# Nanobody contacts on a mayfly nattectin-like lectin

Target, the galactose-specific lectin nattectin-like protein of Neocloeon triangulifer (possibly one domain of it): MKTKGATLIILCICIAGFLPGNGKADSAIGAVVELMISNCVKVYDRLNIGVTETGTYLFTTQYLTWDEARQYCKGLGLELATTDTKLKTDVIFEEALDKFKNETARFWTSGSDKGRKPGKFFWSNGNALNESLWLSGQPKNVNDKEPSCITLRKGGLGDCPCSVRRRTVCEYIE

Starting nanobody (VHH): QVQLVESGGGLVQVGGSLRLSCVVSGSSVRFATFGWYRQAPGKRREMVADIKFAGRTKYAGSVKGRFTISRDNAKKTSYLQMNNVKPEDTGVYYCRLRKDGEYWGQGTQVTVSS

Here is the predicted structure of the unmutated complex.
Amino acid sequence: MKTKGATLIILCICIAGFLPGNGKADSAIGAVVELMISNCVKVYDRLNIGVTETGTYLFTTQYLTWDEARQYCKGLGLELATTDTKLKTDVIFEEALDKFKNETARFWTSGSDKGRKPGKFFWSNGNALNESLWLSGQPKNVNDKEPSCITLRKGGLGDCPCSVRRRTVCEYIE
Amino acid sequence: QVQLVESGGGLVQVGGSLRLSCVVSGSSVRFATFGWYRQAPGKRREMVADIKFAGRTKYAGSVKGRFTISRDNAKKTSYLQMNNVKPEDTGVYYCRLRKDGEYWGQGTQVTVSS
């Protein structure tokens, strides 16, 4: 598979995470696994891939509408990130900040009110938004003329009209 | 149950060195982030240093170049090497493990005397 570089790197991390024992494998095997993980993460950093405690994410530099962003992630075999917990919002944005050094950046997530009553936000997994994840004063773009989509921001979530162009965070599925 | 135990705190003279340790039990640390935080009297707890599972580190500006965070996954331990300490480094130092949630230690006191 011609795109298997990213798949192989992710597989390396997954394999290392499933080693038997309490991480007390043979010292030679353990040392090789730690070196493989370190090298995989270095390659991931060059590809704007963040491996974190809550999953693996791809951050884009291009600005896309929400629908374009969704198709971009799907075209890579990924999904728009579902940032449905405080831990995920914090971890994913911390990784984005490390890569882009931009505290005001906004990234499309899988959340939107498309096909629902205005202001009724759901993630791509079908779960409703936990409203405690909104930043103060959010949402502020809900209306009956066009759908609103969820952006990941420093400290929580906000919304933008889905037609606005933002950067994107895709989530690797398993 | 996940437990974090800090050690190595104490009294240190200005310009001196001290090494803190944080040992984790009840969980693997292989894909987790260690952090060291500190809290001075009357102040909020602040980040001092982070080390991610593949070794990438971050430091607060006030300690960059003087403190070094490290980890030993086989021992489930993180270390904070504090060099050239200053009075403003005085406080309670807490270890944090971030994995499927956040886990904190009880803290260890560091006091910098002139």
């Amino acid at each position: 598979m011609k795109t298997k570089g990213a798949t192989l790197i992710i597989l390396c991390i997954c394999i290392a995470g499933f080693l038997p024992g309490n991480g007390k494998a043979d010292s030679a095997i353990g040392a090789v696994v730690e070196l493989m993980i370190s090298n995989c993460v270095k390659v991931y950093d060059r590809l704007n891939i963040g491996v974190t405690e809550t999953g693996t994410y791809l951050f884009t530099t291009q600005y896309l509408t929400w629908d374009e962003a969704r198709q971009y992630c799907k075209g890579l075999g990924l999904e728009l990130a579902t940032t449905d917990t405080k831990l995920k919002t914090d971890v994913i944005f911390e990784e984005a900040l490390d890569k882009f050094k931009n505290e005001t950046a906004r990234f499309w997530t899988s959340g939107s009110d498309k096909g629902r009553k205005p202001g009724k936000f759901f993630w791509s997994n079908g779960n409703a938004l936990n409203e405690s994840l909104w930043l103060s004063g959010q949402p502020k773009n809900v209306n009956d003329k066009e759908p609103s989509c969820i952006t990941l921001r420093k400290g929580g979530l906000g919304d933008c009209p889905c037609s606005v162009r933002r950067r994107t965070v895709c989530e690797y599925i398993e | 149950q996940v437990q974090l135990v800090e050690s190595g705190g104490g009294l240190v003279q200005v310009g001196g060195s001290l090494r803190l340790s944080c040992v984790v039990s009840g969980s693997s640390v292989r894909f987790a982030t260690f952090g060291w935080y500190r809290q001075a009297p009357g102040k909020r707890r602040e980040m001092v240093a982070d080390i991610k599972f593949a070794g990438r580190t971050k430091y607060a500006g006030s300690v960059k170049g003087r403190f070094t965070i490290s980890r030993d996954n086989a021992k489930k331990t993180s270390y904070l090497q504090m060099n050239n300490v200053k009075p403003e480094d005085t406080g309670v130092y807490y270890c944090r493990l971030r994995k499927d949630g956040e886990y904190w230690g009880q803290g260890t006191q560091v006091t910098v005397s002139s």

The site combined a hydrophobic patch, formed by target I37, V41 and V51, with an acidic area that included E53, E94, E95 and D98. In the starting design, binder F53 lay on the patch, while K52, R56 and K58 of CDR2 and R98 of CDR3 formed salt bridges with the acids. CDR1 reached target A16, I37 and E53. Residues are numbered sequentially along each chain, not by an antibody scheme.

All structures and outcomes here came from prediction, and none was measured in an experiment. In each round, a script made changes to the running best, and the variant was compared with that design.

## The acidic area

Round 1 made K52I and R98T in the nanobody. K52 had formed salt bridges with target E94 and E95, and R98 had paired with E53 and E94 while lying against L87 and V91. The predicted effect was strongly negative. The variant could not be placed reliably, plausibly because neutral side chains left the acids without partners, and the starting design remained the running best.

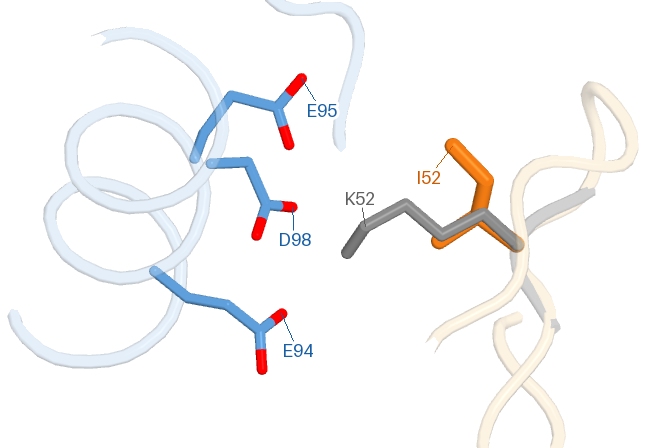
Binder K52I, laid onto the earlier pose near target E94, E95 and D98, with the old side chain gray, the new one orange and target residues blue. The close-ups each come from a single predicted structure, whose polar contacts are dashed; the text counts only contacts that most of the models share.

Round 2 paired T33N with K99R. Binder T33 had hydrogen-bonded to target E53, whereas K99 only grazed E53 and L87. The variant was a much poorer predicted binder, with no dependable pose. Asparagine may not have reproduced the geometry of the threonine hydroxyl, though the bulkier arginine could also have contributed.

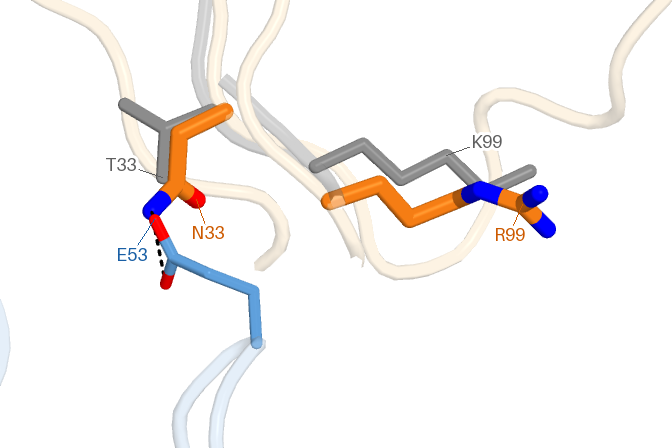
Binder T33N and K99R with target E53.

In round 3, R30F replaced an arginine resting on target I37, and R98Q replaced the one bridging target E53 and E94. Together they were predicted to impair binding severely, and the model settled on no clear arrangement. Glutamine can donate hydrogen bonds but has no charge, so the loss of a cation at 98 was a possible cause shared with round 1.

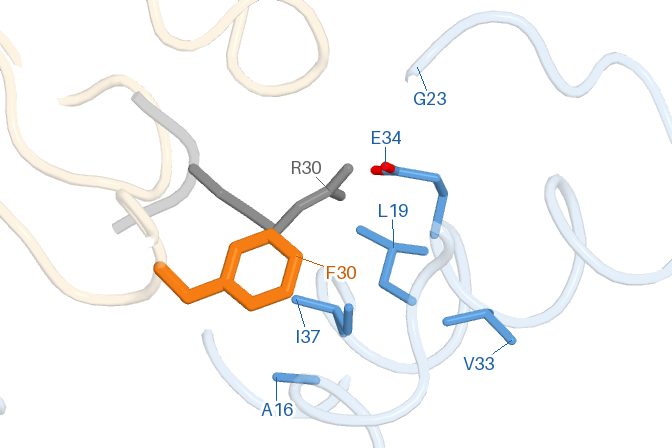
Binder R30F near target A16, L19, E34 and I37.

## CDR2 and the helix around target V41

Round 4 introduced A54F and R56P. Binder A54 had touched target V41, and R56 had formed salt bridges with E95 and D98. The pair was computed to be highly unfavorable, leaving no trustworthy contacts to inspect. Proline removed a charge and may have distorted the loop, while phenylalanine may have crowded the helix.

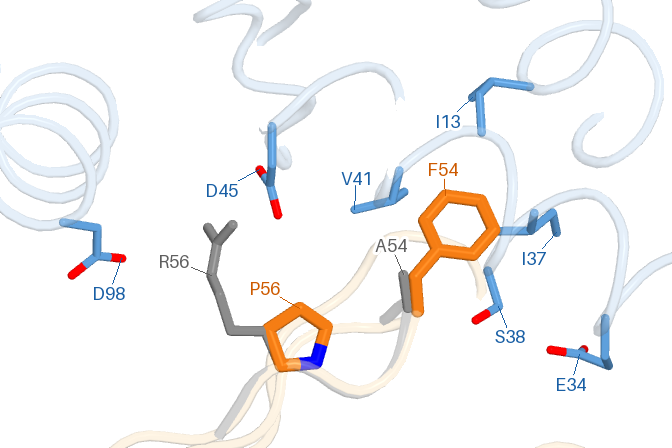
Binder A54F and R56P, laid onto the earlier pose near target S38, V41 and D98.

Round 5 tried A54G, at the same contact with target V41, along with G101T, where the glycine had lightly touched target L87. These changes were predicted to improve binding, and both entered the running best. The backbone of G54 now hydrogen-bonded to target S38, while T101 remained peripheral. Removing the methyl group perhaps let CDR2 sit closer to the helix, although a contribution from T101 could not be excluded.

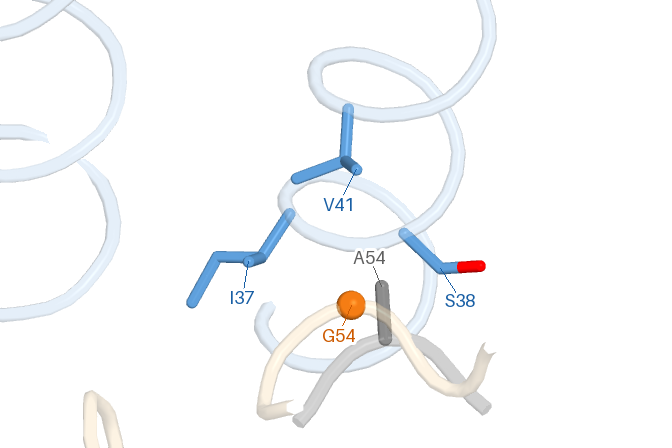
Binder A54G beside target I37, S38 and V41.

Round 6 combined F31L with G54V. Binder F31 had rested against target A16 and I37, and G54 had held the backbone bond to S38. The predicted effect was negative. In a shifted pose, L31 only brushed target I13 and E53, and V54 met V41 instead of bonding to S38. Binder R30 lost its contact with I37, K52 its bridge to E95, and N73 its packing against E34. Either the branched valine or the missing ring could have unseated the nanobody.

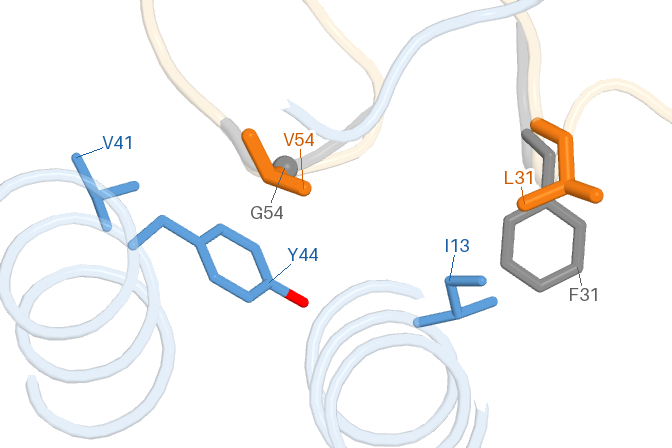
Binder F31L and G54V near target I13, V41 and Y44, with the old binder laid onto the new pose.

## CDR1 and the flanks of the hydrophobic patch

Round 7 made V29I and G55N, at binder positions that had no consistent contact with the target. The result was a better predicted binder and became the running best. Neither new residue made a steady contact, but binder R30 left target E34 and I37 to lie against A16 and G17, hydrogen-bonding to the A16 backbone. Binder F31 also lost I37. Any benefit was probably indirect, perhaps through loop shape.

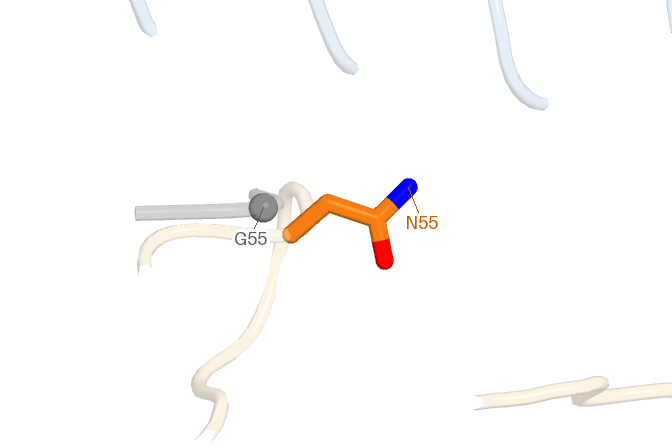
Binder G55N, with no target residue near enough to be drawn.

The changes in round 8 were R30I and R56Y. Binder R30 had bonded to the backbone of target A16 and L19 and touched A16 and G17. R56 had lain along V41, bonded to the V51 backbone and paired with E95. Binding was predicted to be greatly impaired, and no reliable pose emerged. Neither replacement offered arginine's combination of reach, charge and hydrogen-bond donors, which may explain the loss.

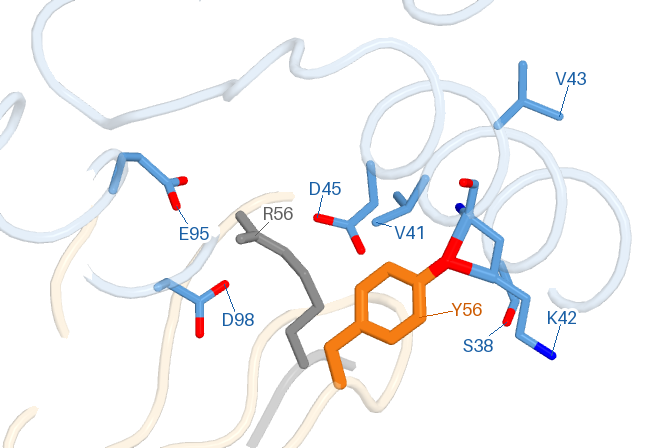
Binder R56Y near target V41, D45, E95 and D98.

Round 9 brought F31R and K99S. Binder F31 had contacted target A16 and V51, while K99 sat at the fringe of E53 and L87. The combination was computed to be favorable and was carried forward. R31 formed a salt bridge with target E174, hydrogen-bonded to T56 and to the backbone of T52 and G55, and lay against G55. S99 stayed marginal. The new polar network probably outweighed the packing lost between binder R30 and target G17 and between binder K52 and target E94, though F31R was not tested alone.

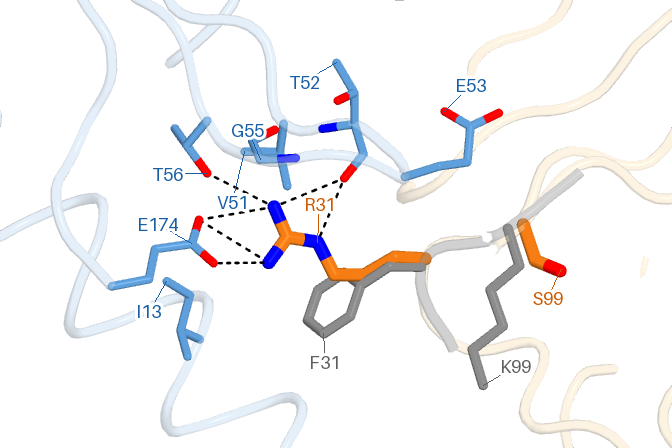
Binder F31R and K99S with target T52, E53, G55, T56 and E174.

## The CDR2 turn and the surface around target T52

Round 10 tested G54Y with the reversion T101G. Binder G54 had bonded to target S38, and T101 had skimmed L87. This was a poorer predicted binder. G101 still skimmed L87, but Y54 leaned on V41 and the pose shifted. Binder F53 lost I37 and V41, and R56 traded its V51 backbone bond for a salt bridge with target D45. The tyrosine appeared to take up hydrophobic surface at its neighbor's expense.

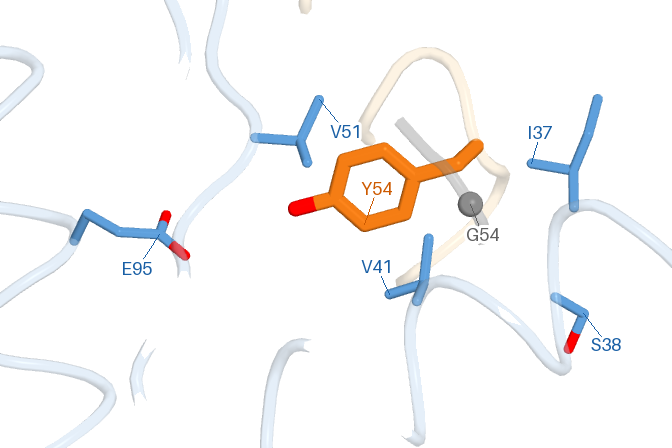
Binder G54Y near target I37, S38, V41 and V51.

Round 11 made R30L and R31F. Binder R30 had touched target A16, and R31 had engaged T52, G55, T56 and E174. The changes were predicted to impair binding. L30 kept the A16 contact, F31 settled against I13 and V51, and binder R56 lost its bond to the V51 backbone. As in round 9, nonpolar packing at 31 seemed worth less than the arginine's polar network.

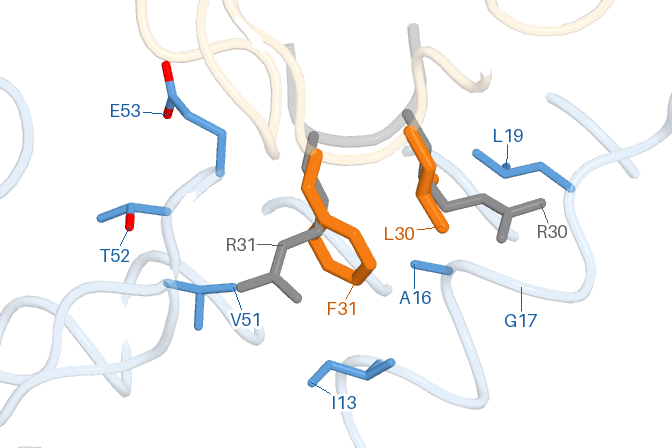
Binder R31F and R30L with target I13, A16, V51 and T52.

In round 12, R31P replaced the arginine reaching target E174 and the T52 to T56 segment, and T33R replaced the threonine bonded to target E53. The computed effect was very unfavorable, and the nanobody's position became uncertain. Proline could not supply the hydrogen bonds of R31 and may have bent CDR1. Arginine at 33, despite complementing E53 in charge, may have been too long for the space.

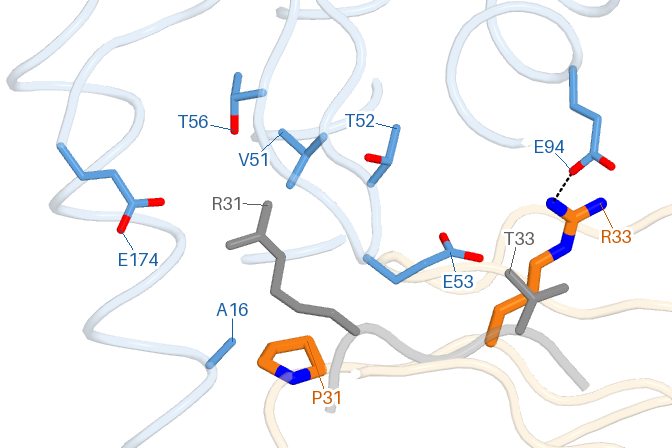
Binder R31P and T33R near target T52, E53, T56 and E174.

Round 13 combined I29M and N55Q. Binder I29 had made no lasting target contact, and N55 had only grazed target S38. The variant was a far poorer predicted binder. Neither new side chain touched the target steadily, yet binder F53 and R56 both lost V41, and R56 lost its V51 backbone bond. Direct contacts at the changed positions did not explain so large an effect; altered loop conformation was one possibility.

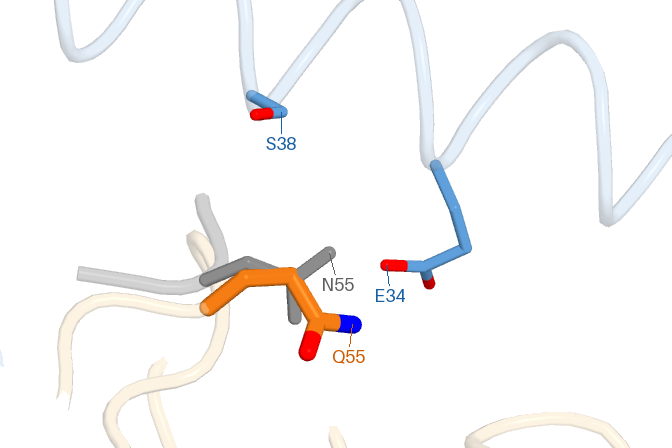
Binder N55Q with target E34 and S38.

Round 14 introduced R31K and S99G. Binder R31 had held its network with target T52, G55, T56 and E174, and S99 had lightly met E53 and L87. The predicted effect was sharply negative. K31 merely rested on V51, G99 stayed marginal, and binder N73 lost its hydrogen bond to target E34. Charge alone apparently did not replace the branched guanidinium group, though glycine may also have loosened CDR3.

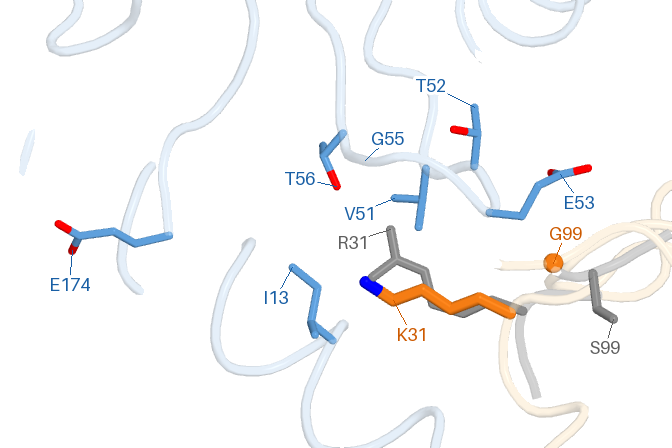
Binder R31K and S99G near target V51, T52, E53, T56 and E174.

Round 15 paired S28D, at a binder position without steady contact, with G54Q, at the glycine bonded to target S38. The pair was computed to be strongly unfavorable. D28 found no partner, and Q54 bonded to the V51 backbone instead. Binder F53 gained T52 but lost I37 and V41, and R31 no longer lay against target G55. A side chain at 54 again seemed to displace F53, although the added negative charge may also have mattered.

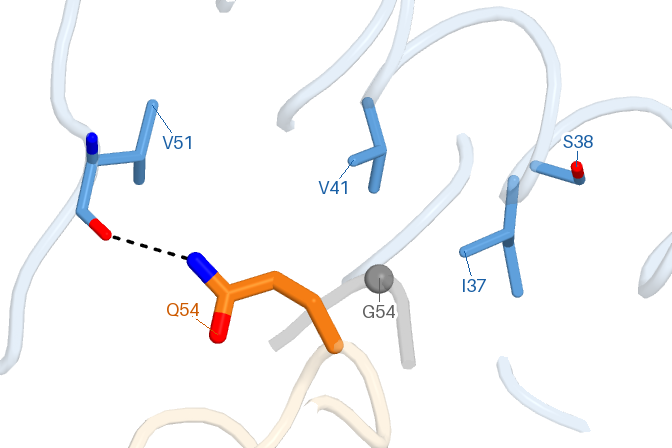
Binder G54Q beside target I37, S38, V41 and V51.

## The edges at target A16 and L87

Round 16 made R30L and R31A, replacing the arginine on target A16 and the arginine bonded to T52, G55, T56 and E174. They were predicted to impair binding heavily. L30 contacted A16 and L19, but A31 scarcely reached T52 and E53, and binder R56 lost its V41 and V51 contacts. Round 11 had also carried L30, so the larger penalty here pointed to alanine, which offered neither arginine's bonds nor phenylalanine's packing.

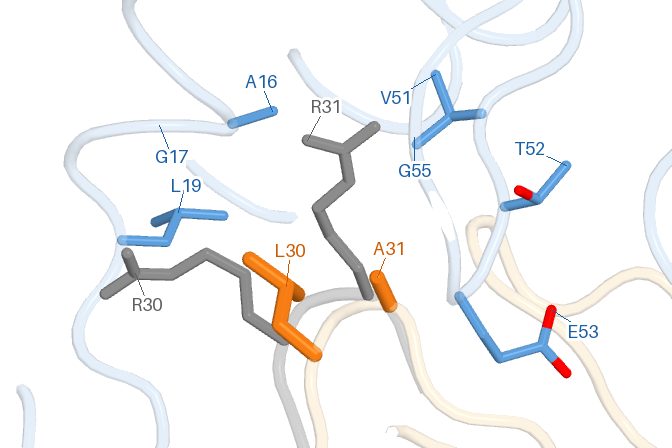
Binder R31A and R30L with target A16, L19, T52 and E53.

Round 17 tried R30Y and G54S, where the old residues had touched target A16 and bonded to S38, respectively. The predicted effect was negative. Y30 kept A16, while S54 lost the S38 bond and only brushed V41. Binder R31 gained packing against V51 and T52, and R56 gained a bridge to D45, but F53 lost V51 and R56 lost V41 and the V51 backbone. Even a small side chain at 54 may have disturbed CDR2, though the tyrosine's share was unknown.

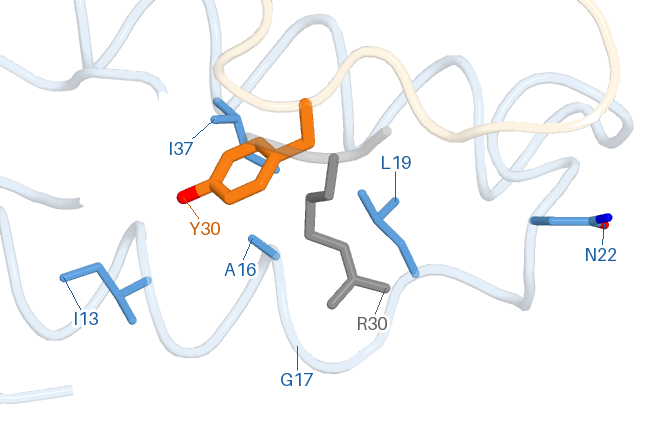
Binder R30Y near target A16, G17, L19 and I37.

Round 18 combined G54V and R98N. Binder G54 had bonded to target S38, and R98 had bridged E53 and E94 while covering L87 and V91. A much poorer predicted binder resulted, with no credible placement. Valine at 54 had still allowed a pose in round 6, which suggested that the short, neutral asparagine accounted for much of the damage.

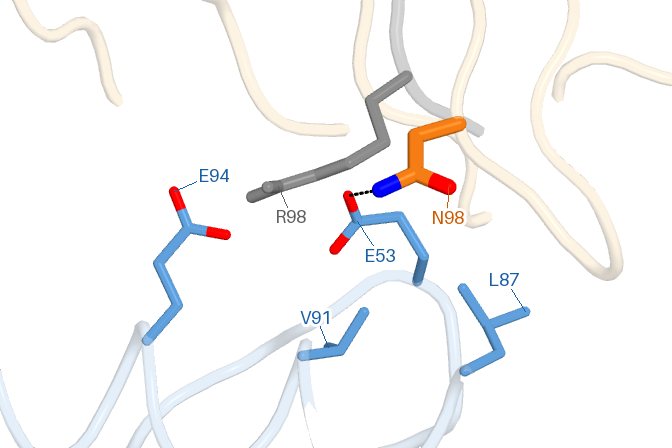
Binder R98N with target E53, L87, V91 and E94.

## The whole interface

The best design overall came from round 9 and carried V29I, F31R, A54G, G55N, K99S and G101T. It was a far better predicted binder than the start, with an interface modelled at moderate confidence.

Final nanobody: QVQLVESGGGLVQVGGSLRLSCVVSGSSIRRATFGWYRQAPGKRREMVADIKFGNRTKYAGSVKGRFTISRDNAKKTSYLQMNNVKPEDTGVYYCRLRSDTEYWGQGTQVTVSS

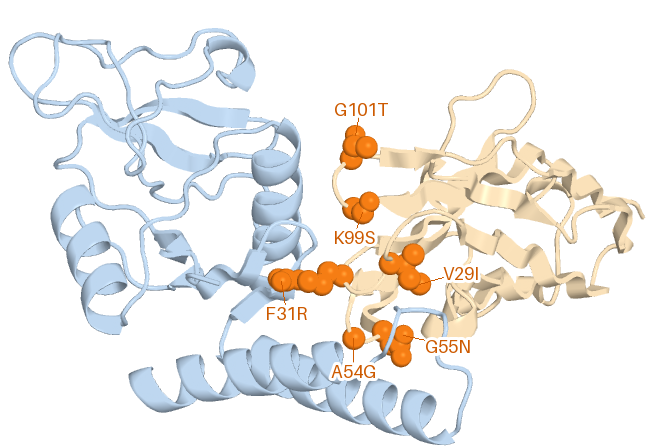
The final complex, with the target pale blue, the binder pale orange and side chains that differ from the start shown as orange spheres.

Because changes came in pairs, preferences at single positions remained inferences. The predictions favored long, basic side chains facing the target's acids: binder R98 at E53 and E94, K52 at E94 and E95, and R56 at E95. At binder position 31 they favored arginine specifically, which reached both target E174 and the backbone around T52 and G55. A small hydroxyl at 33 suited target E53. Binder F53 on the hydrophobic patch, K58 at target D98 and N73 at target E34 also carried the modelled interface, but were never varied.

In CDR2, the predictions favored glycine at 54, with its backbone bonded to target S38 and its neighbor F53 spread across I37, V41 and V51. They disfavored variants that added a side chain at 54, removed the charge at 98 or put proline at 31 or 56. They also favored keeping I29 and N55, where even conservative changes, made together, were computed to be costly despite little direct contact with the target.